Researcher: A helix phenylalanine next to a cysteine-rich loop marks this site on a Post-SET domain-containing protein from Actinomycetota. The binder is a nanobody, numbered sequentially rather than by an antibody scheme.

Target, possibly one domain of the protein: MSERERRIGLNEAVFREVNEHVESLSQGTDALSIVCECGELSCTERLFVSPAKYEAVRAHAALFLVAPGHVAADVEDVVERSDGFEIVRKHEGEAQQIAEETDPRR

Starting nanobody: QVQLVETGGGLVQAGGSLRLSCATSGFRISYSNVGWYRQAPGKERELVASIDQYGEINYADSVKGRFTISRDNAKNTISLEMNSLKPDDTAVYYCNIWTPRGLRLNNWGQGTQVTVSS

Modeller: Every structure and binding outcome here is computed, and none is measured. Each candidate is compared with the baseline, the best design so far.

Researcher: The binder's Tyr31, in CDR1, rests against target Leu10 and Thr102. What does Y31S do?

Modeller: Predicted affinity falls sharply, and no reliable binding pose emerges. Serine is probably too small to cover the surface the ring occupies.

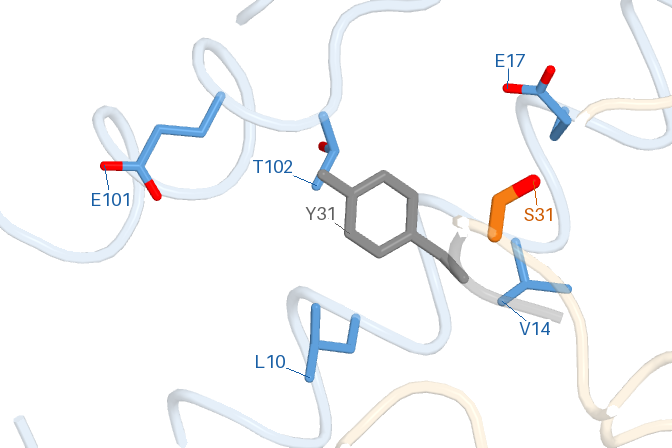
Y31S overlaid on the baseline pose, with the old side chain gray, the new one orange, and target residues including Leu10 and Thr102 blue. Here and below, any dashes link polar atoms that lie close in one sampled model; only those that persist from model to model count as bonds in the text.

Researcher: Binder Arg28, also in CDR1, contacts target Glu17 and Pro104, forming a salt bridge with Glu17 and a hydrogen bond to the Thr102 backbone. What about R28N?

Modeller: It is predicted to be very damaging, leaving the binder's placement uncertain. Short, neutral asparagine presumably lacks both the charge and the reach.

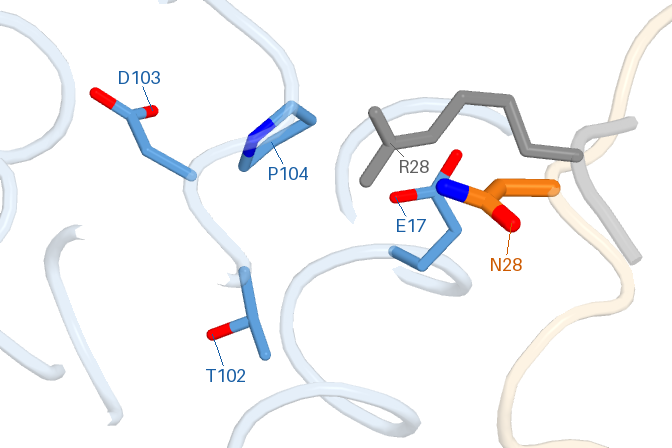
R28N beside target Glu17, Thr102 and Pro104.

Researcher: In CDR2, Gln53 hydrogen-bonds to target Asn11 and touches Val14. How does Q53L fare?

Modeller: Predicted affinity is about level, so the baseline stays. Leucine keeps the Val14 contact without the hydrogen bond, suggesting that bond contributes little here.

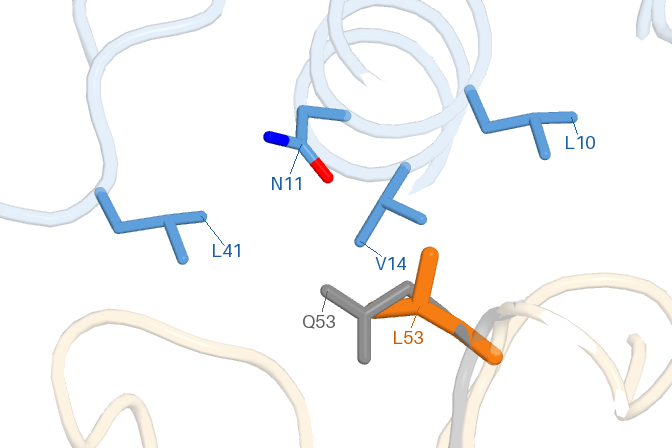
Q53L near target Asn11 and Val14.

Researcher: Leu105 in CDR3 lies against target Val18. What follows from L105T?

Modeller: Predicted affinity falls a long way. Threonine makes no lasting contact, and binder Tyr54 and Pro100 lose target Leu10 and Val14 respectively, although binder Leu103 gains target Val35. Leucine's nonpolar reach seems to help seat the loop.

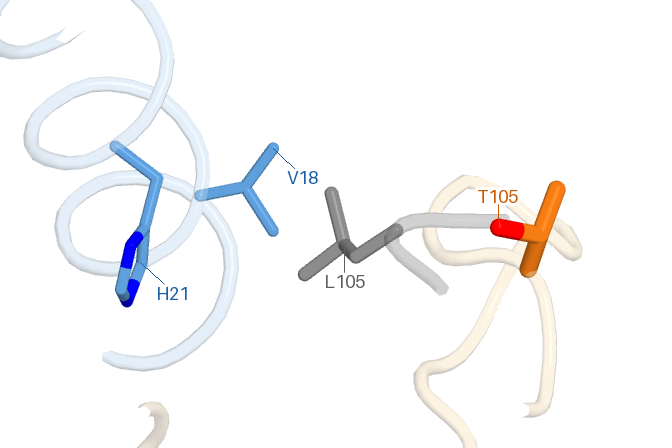
L105T with target Val18 and His21.

Researcher: Arg101 in CDR3 touches target Phe15, Leu41 and Cys43, and hydrogen-bonds to the backbone of Cys36, Cys38, Glu40 and Cys43. What happens with R101M?

Modeller: This edit is predicted to be severely damaging, with no dependable pose. Methionine can mimic arginine's nonpolar stem, but it cannot donate hydrogen bonds to backbone carbonyls, which likely anchor the binder.

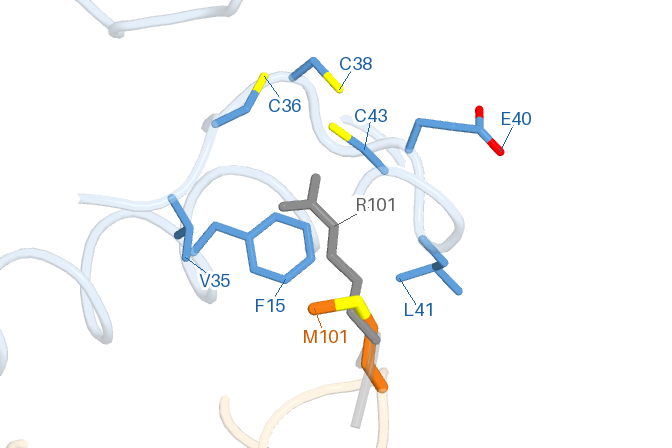
R101M beside target Phe15 and loop residues Cys36, Cys38, Glu40, Leu41 and Cys43.

Researcher: Y31E replaces the binder ring that meets target Leu10 and Thr102. What is the result?

Modeller: Predicted affinity falls steeply, and the complex has no convincing arrangement. As with serine, losing the ring may be enough, and a negative charge near target Glu17 could add repulsion.

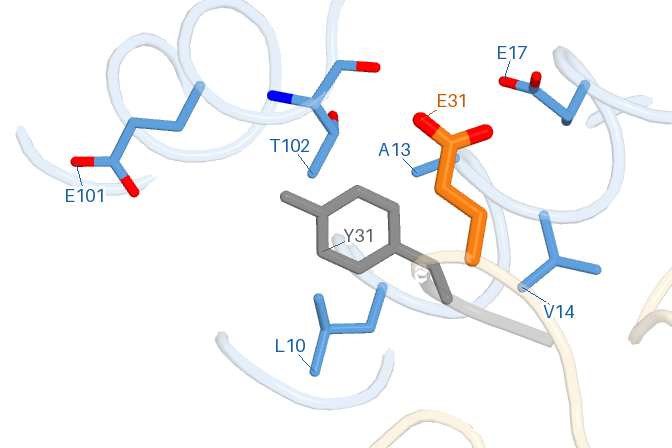
Y31E overlaid on the baseline pose near target Leu10, Glu17 and Thr102.

Researcher: Tyr54 in CDR2 lies along target Arg7, Leu10 and Asn11, with a hydrogen bond to Asn11 and a backbone hydrogen bond to Arg6. And Y54L?

Modeller: Leucine is predicted to be highly damaging. No trustworthy pose remains, so hydrophobicity alone apparently cannot replace a flat ring with a polar tip.

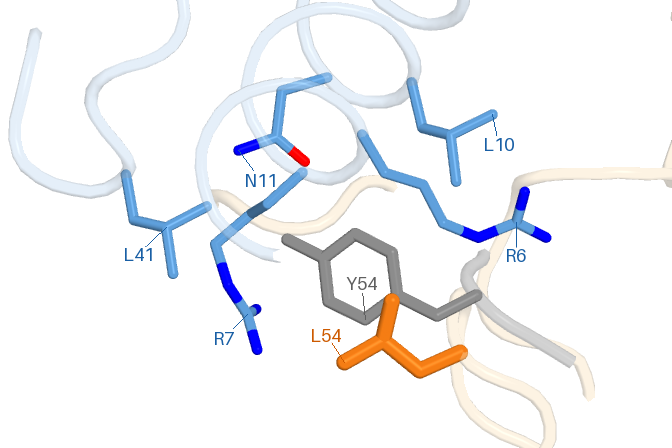
Y54L among target Arg6, Arg7, Leu10 and Asn11.

Researcher: What if L105S replaces the binder leucine on target Val18?

Modeller: Predicted affinity falls heavily. Serine has no stable partner, and binder Arg101 loses target Leu41. Binder Leu103 picks up Val18, but as with threonine, a small polar residue seems unable to support this edge.

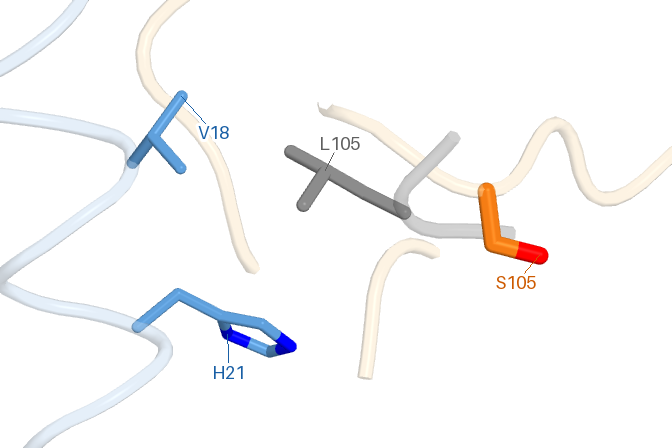
L105S with target Val18 and His21.

Researcher: Binder Leu103 only grazes target Val18 and Val35. How does L103R come out?

Modeller: It is predicted to be strongly damaging, and the binder cannot be placed with confidence. Such light contacts do not explain so large a loss, though a charge beside this nonpolar patch may be costly.

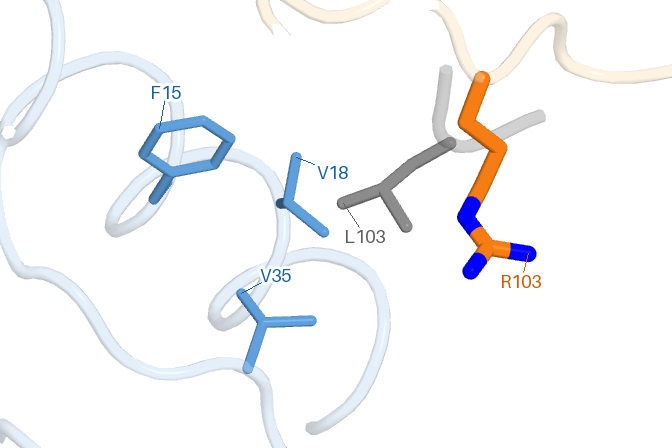
L103R overlaid on the baseline pose near target Phe15, Val18 and Val35.

Researcher: Pro100 in CDR3 nestles against target Val14, Phe15 and Leu41. What does P100H bring?

Modeller: A large fall in predicted affinity, without a settled pose. Histidine is bigger and more polar, and it may also relax a loop shape that proline holds.

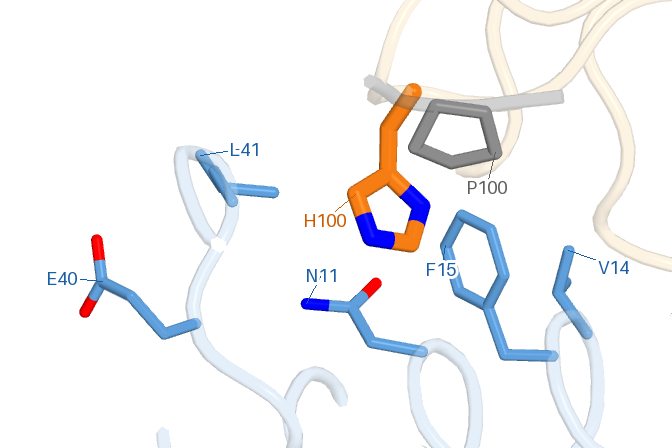
P100H among target Val14, Phe15 and Leu41.

Researcher: R28V changes the binder arginine that spans target Glu17, Thr102 and Pro104. What is predicted?

Modeller: Predicted affinity falls markedly. Valine touches Glu17 and makes a backbone hydrogen bond with it, while binder Thr99 loses target Val18. The missing salt bridge and shorter reach are the likely causes.

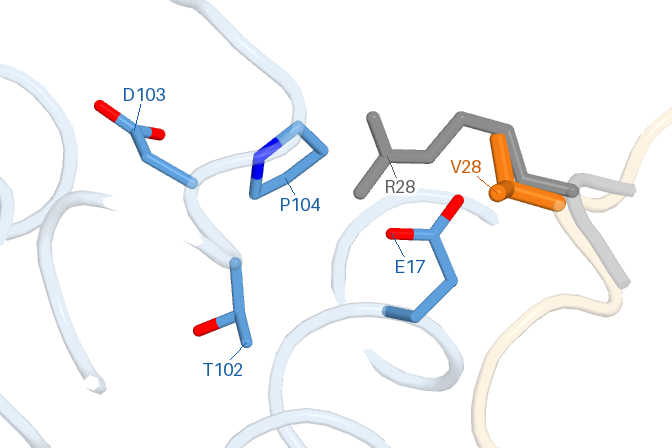
R28V beside target Glu17, Thr102 and Pro104.

Researcher: And R101V, at the binder arginine that meets target Phe15 and the cysteine-rich loop?

Modeller: That candidate's predicted affinity falls far below the baseline's, with no credible pose. Like methionine, valine offers no side-chain hydrogen bonds, which again points to arginine's polar head.

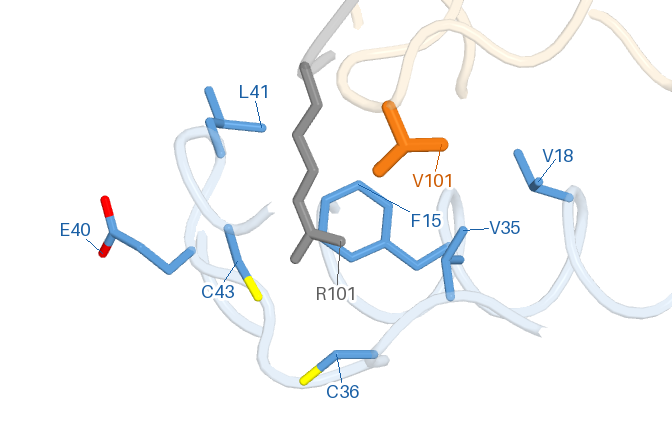
R101V near target Phe15, Cys36, Leu41 and Cys43.

Researcher: Thr99 in CDR3 sits on target Val14 and Val18. What does T99V change?

Modeller: Predicted affinity rises, and this candidate becomes the baseline. Val99 touches the same valines, and swapping a hydroxyl for a methyl probably suits them better. Elsewhere, binder Arg28 gains a hydrogen bond to the target's Pro104 backbone, and binder Pro100 loses Val14.

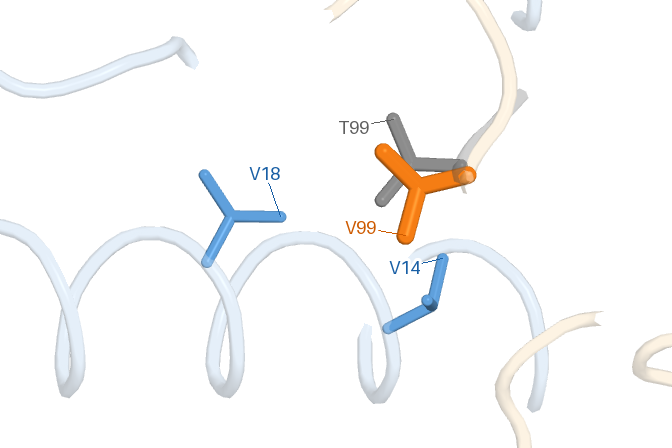
T99V against target Val14 and Val18.

Researcher: In this baseline, binder Gln53 just brushes target Leu10, Asn11 and Leu41. What about Q53Y?

Modeller: It is predicted to be advantageous and is carried forward with T99V. Tyr53 covers target Leu10, Asn11 and Val14 and hydrogen-bonds to Asn11. Binder Tyr31 gains target Val14 and Glu17, and binder Arg28's hydrogen bond shifts from target Pro104 to Thr102. Tyrosine plausibly combines broad packing with a polar contact, which leucine does not.

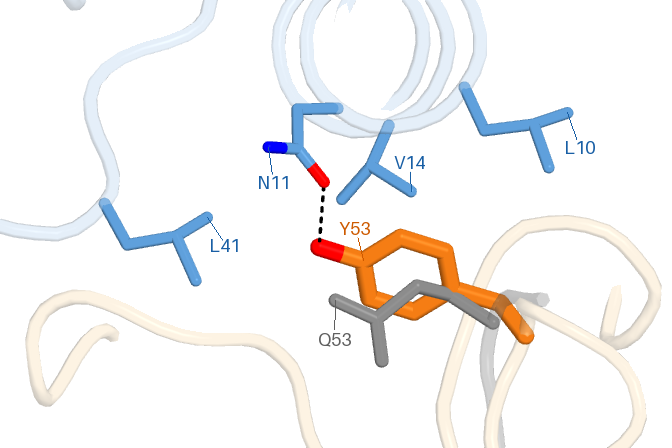
Q53Y with target Leu10, Asn11 and Val14.

Researcher: Next door, binder Tyr54 engages target Arg6, Arg7, Leu10 and Asn11. How does Y54F do?

Modeller: Predicted affinity falls greatly. Phenylalanine keeps Arg7 and Leu10 but loses the hydrogen bonds. Binder Tyr53 also loses Leu10, and binder Glu56 loses its salt bridge to Arg7. Since only the hydroxyl is removed, it likely helps position CDR2.

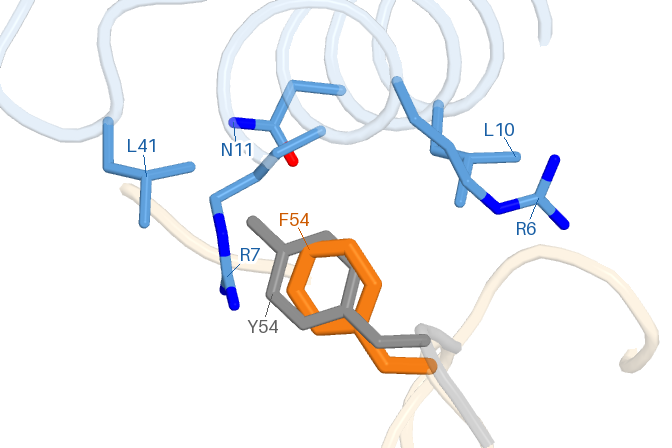
Y54F among target Arg6, Arg7, Leu10 and Asn11.

Researcher: Binder Arg104, in CDR3, has no persistent target contact. What comes of R104E?

Modeller: The charge reversal is predicted to be tolerated, with no clear gain, and is not kept. Glutamate finds no partner either, which probably explains the indifference, though binder Leu103 gains target Val18.

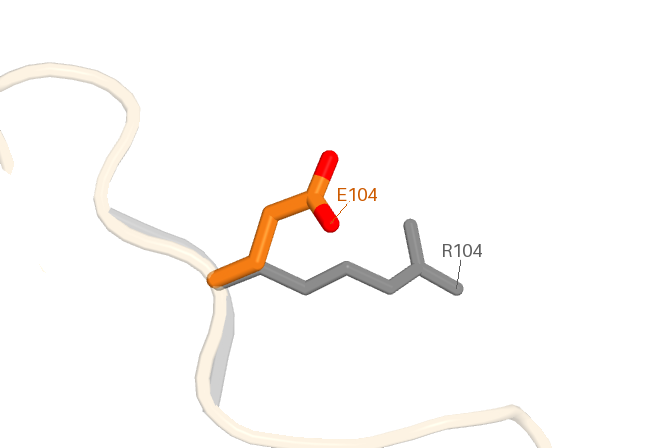
R104E, with no target residue close enough to draw.

Researcher: Asn58 in CDR2 also lacks a regular partner on the target. And N58K?

Modeller: Predicted affinity hardly moves, and the baseline stands. Lysine makes no consistent contact. The salt bridge from binder Glu56 to target Arg7 disappears, suggesting it is dispensable.

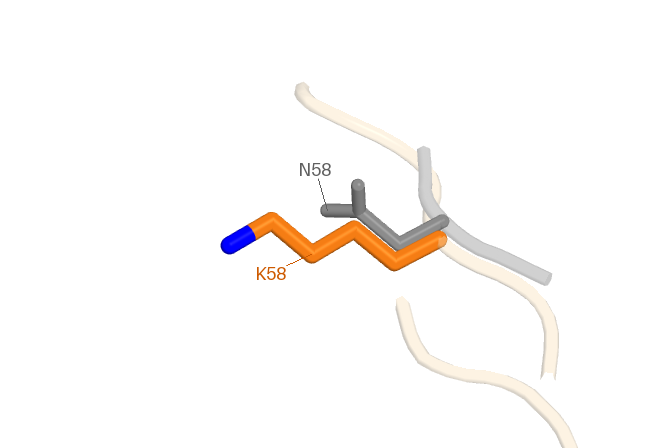
N58K, with no target residue near enough to show.

Researcher: Binder Arg28 still pairs with target Glu17 and reaches Thr102 and Pro104. What does R28Y do?

Modeller: Tyrosine is predicted to be very damaging, and the pose becomes unreliable. Taken with asparagine and valine, this suggests that bulk cannot replace a long, positively charged side chain.

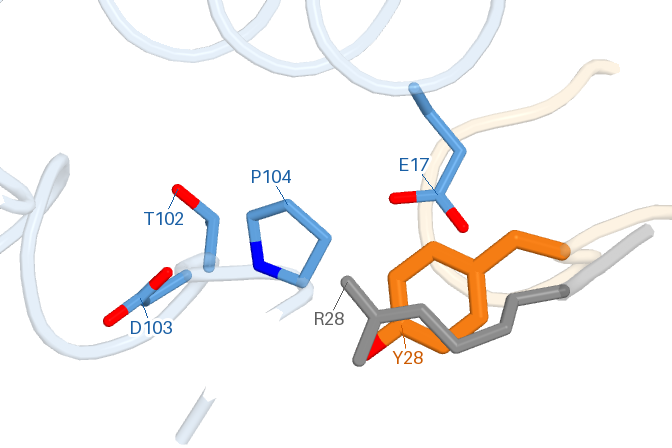
R28Y overlaid on the baseline pose near target Glu17, Thr102 and Pro104.

Researcher: Which design is best overall?

Modeller: The one carrying T99V and Q53Y. Its modelled interface is confident, and its predicted affinity is far above the starting nanobody's.

Final nanobody: QVQLVETGGGLVQAGGSLRLSCATSGFRISYSNVGWYRQAPGKERELVASIDYYGEINYADSVKGRFTISRDNAKNTISLEMNSLKPDDTAVYYCNIWVPRGLRLNNWGQGTQVTVSS

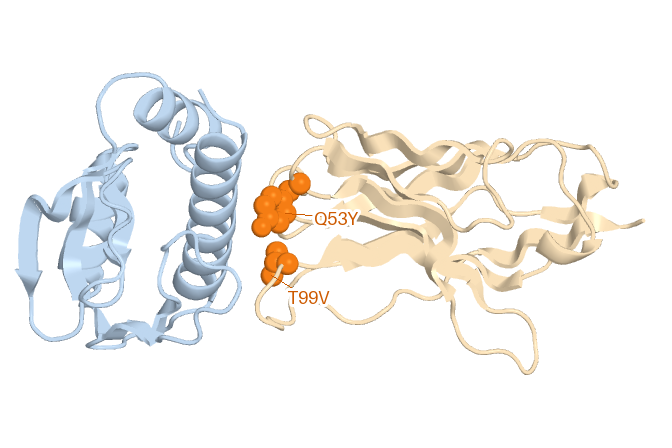
The final complex, with the target pale blue, the binder pale orange, and the Q53Y and T99V side chains as orange spheres.

Researcher: What does this target want from a binder?

Modeller: The predictions favor arginine at binder position 101, bonding to the backbone of the target's cysteine-rich loop, and at 28, pairing with target Glu17. They favor tyrosines at binder positions 31, 53 and 54 along the helix bearing target Leu10, Asn11 and Val14, with the hydroxyl retained at 54. Nonpolar Val99, Pro100, Leu103 and Leu105 in CDR3 suit the patch around target Val14, Phe15 and Val18.

They disfavor replacing either arginine, removing the rings at binder positions 31 or 54, or putting polar or charged side chains on that nonpolar patch. Binder positions 58 and 104, which make no lasting contact, accept the charge changes tried without predicted benefit.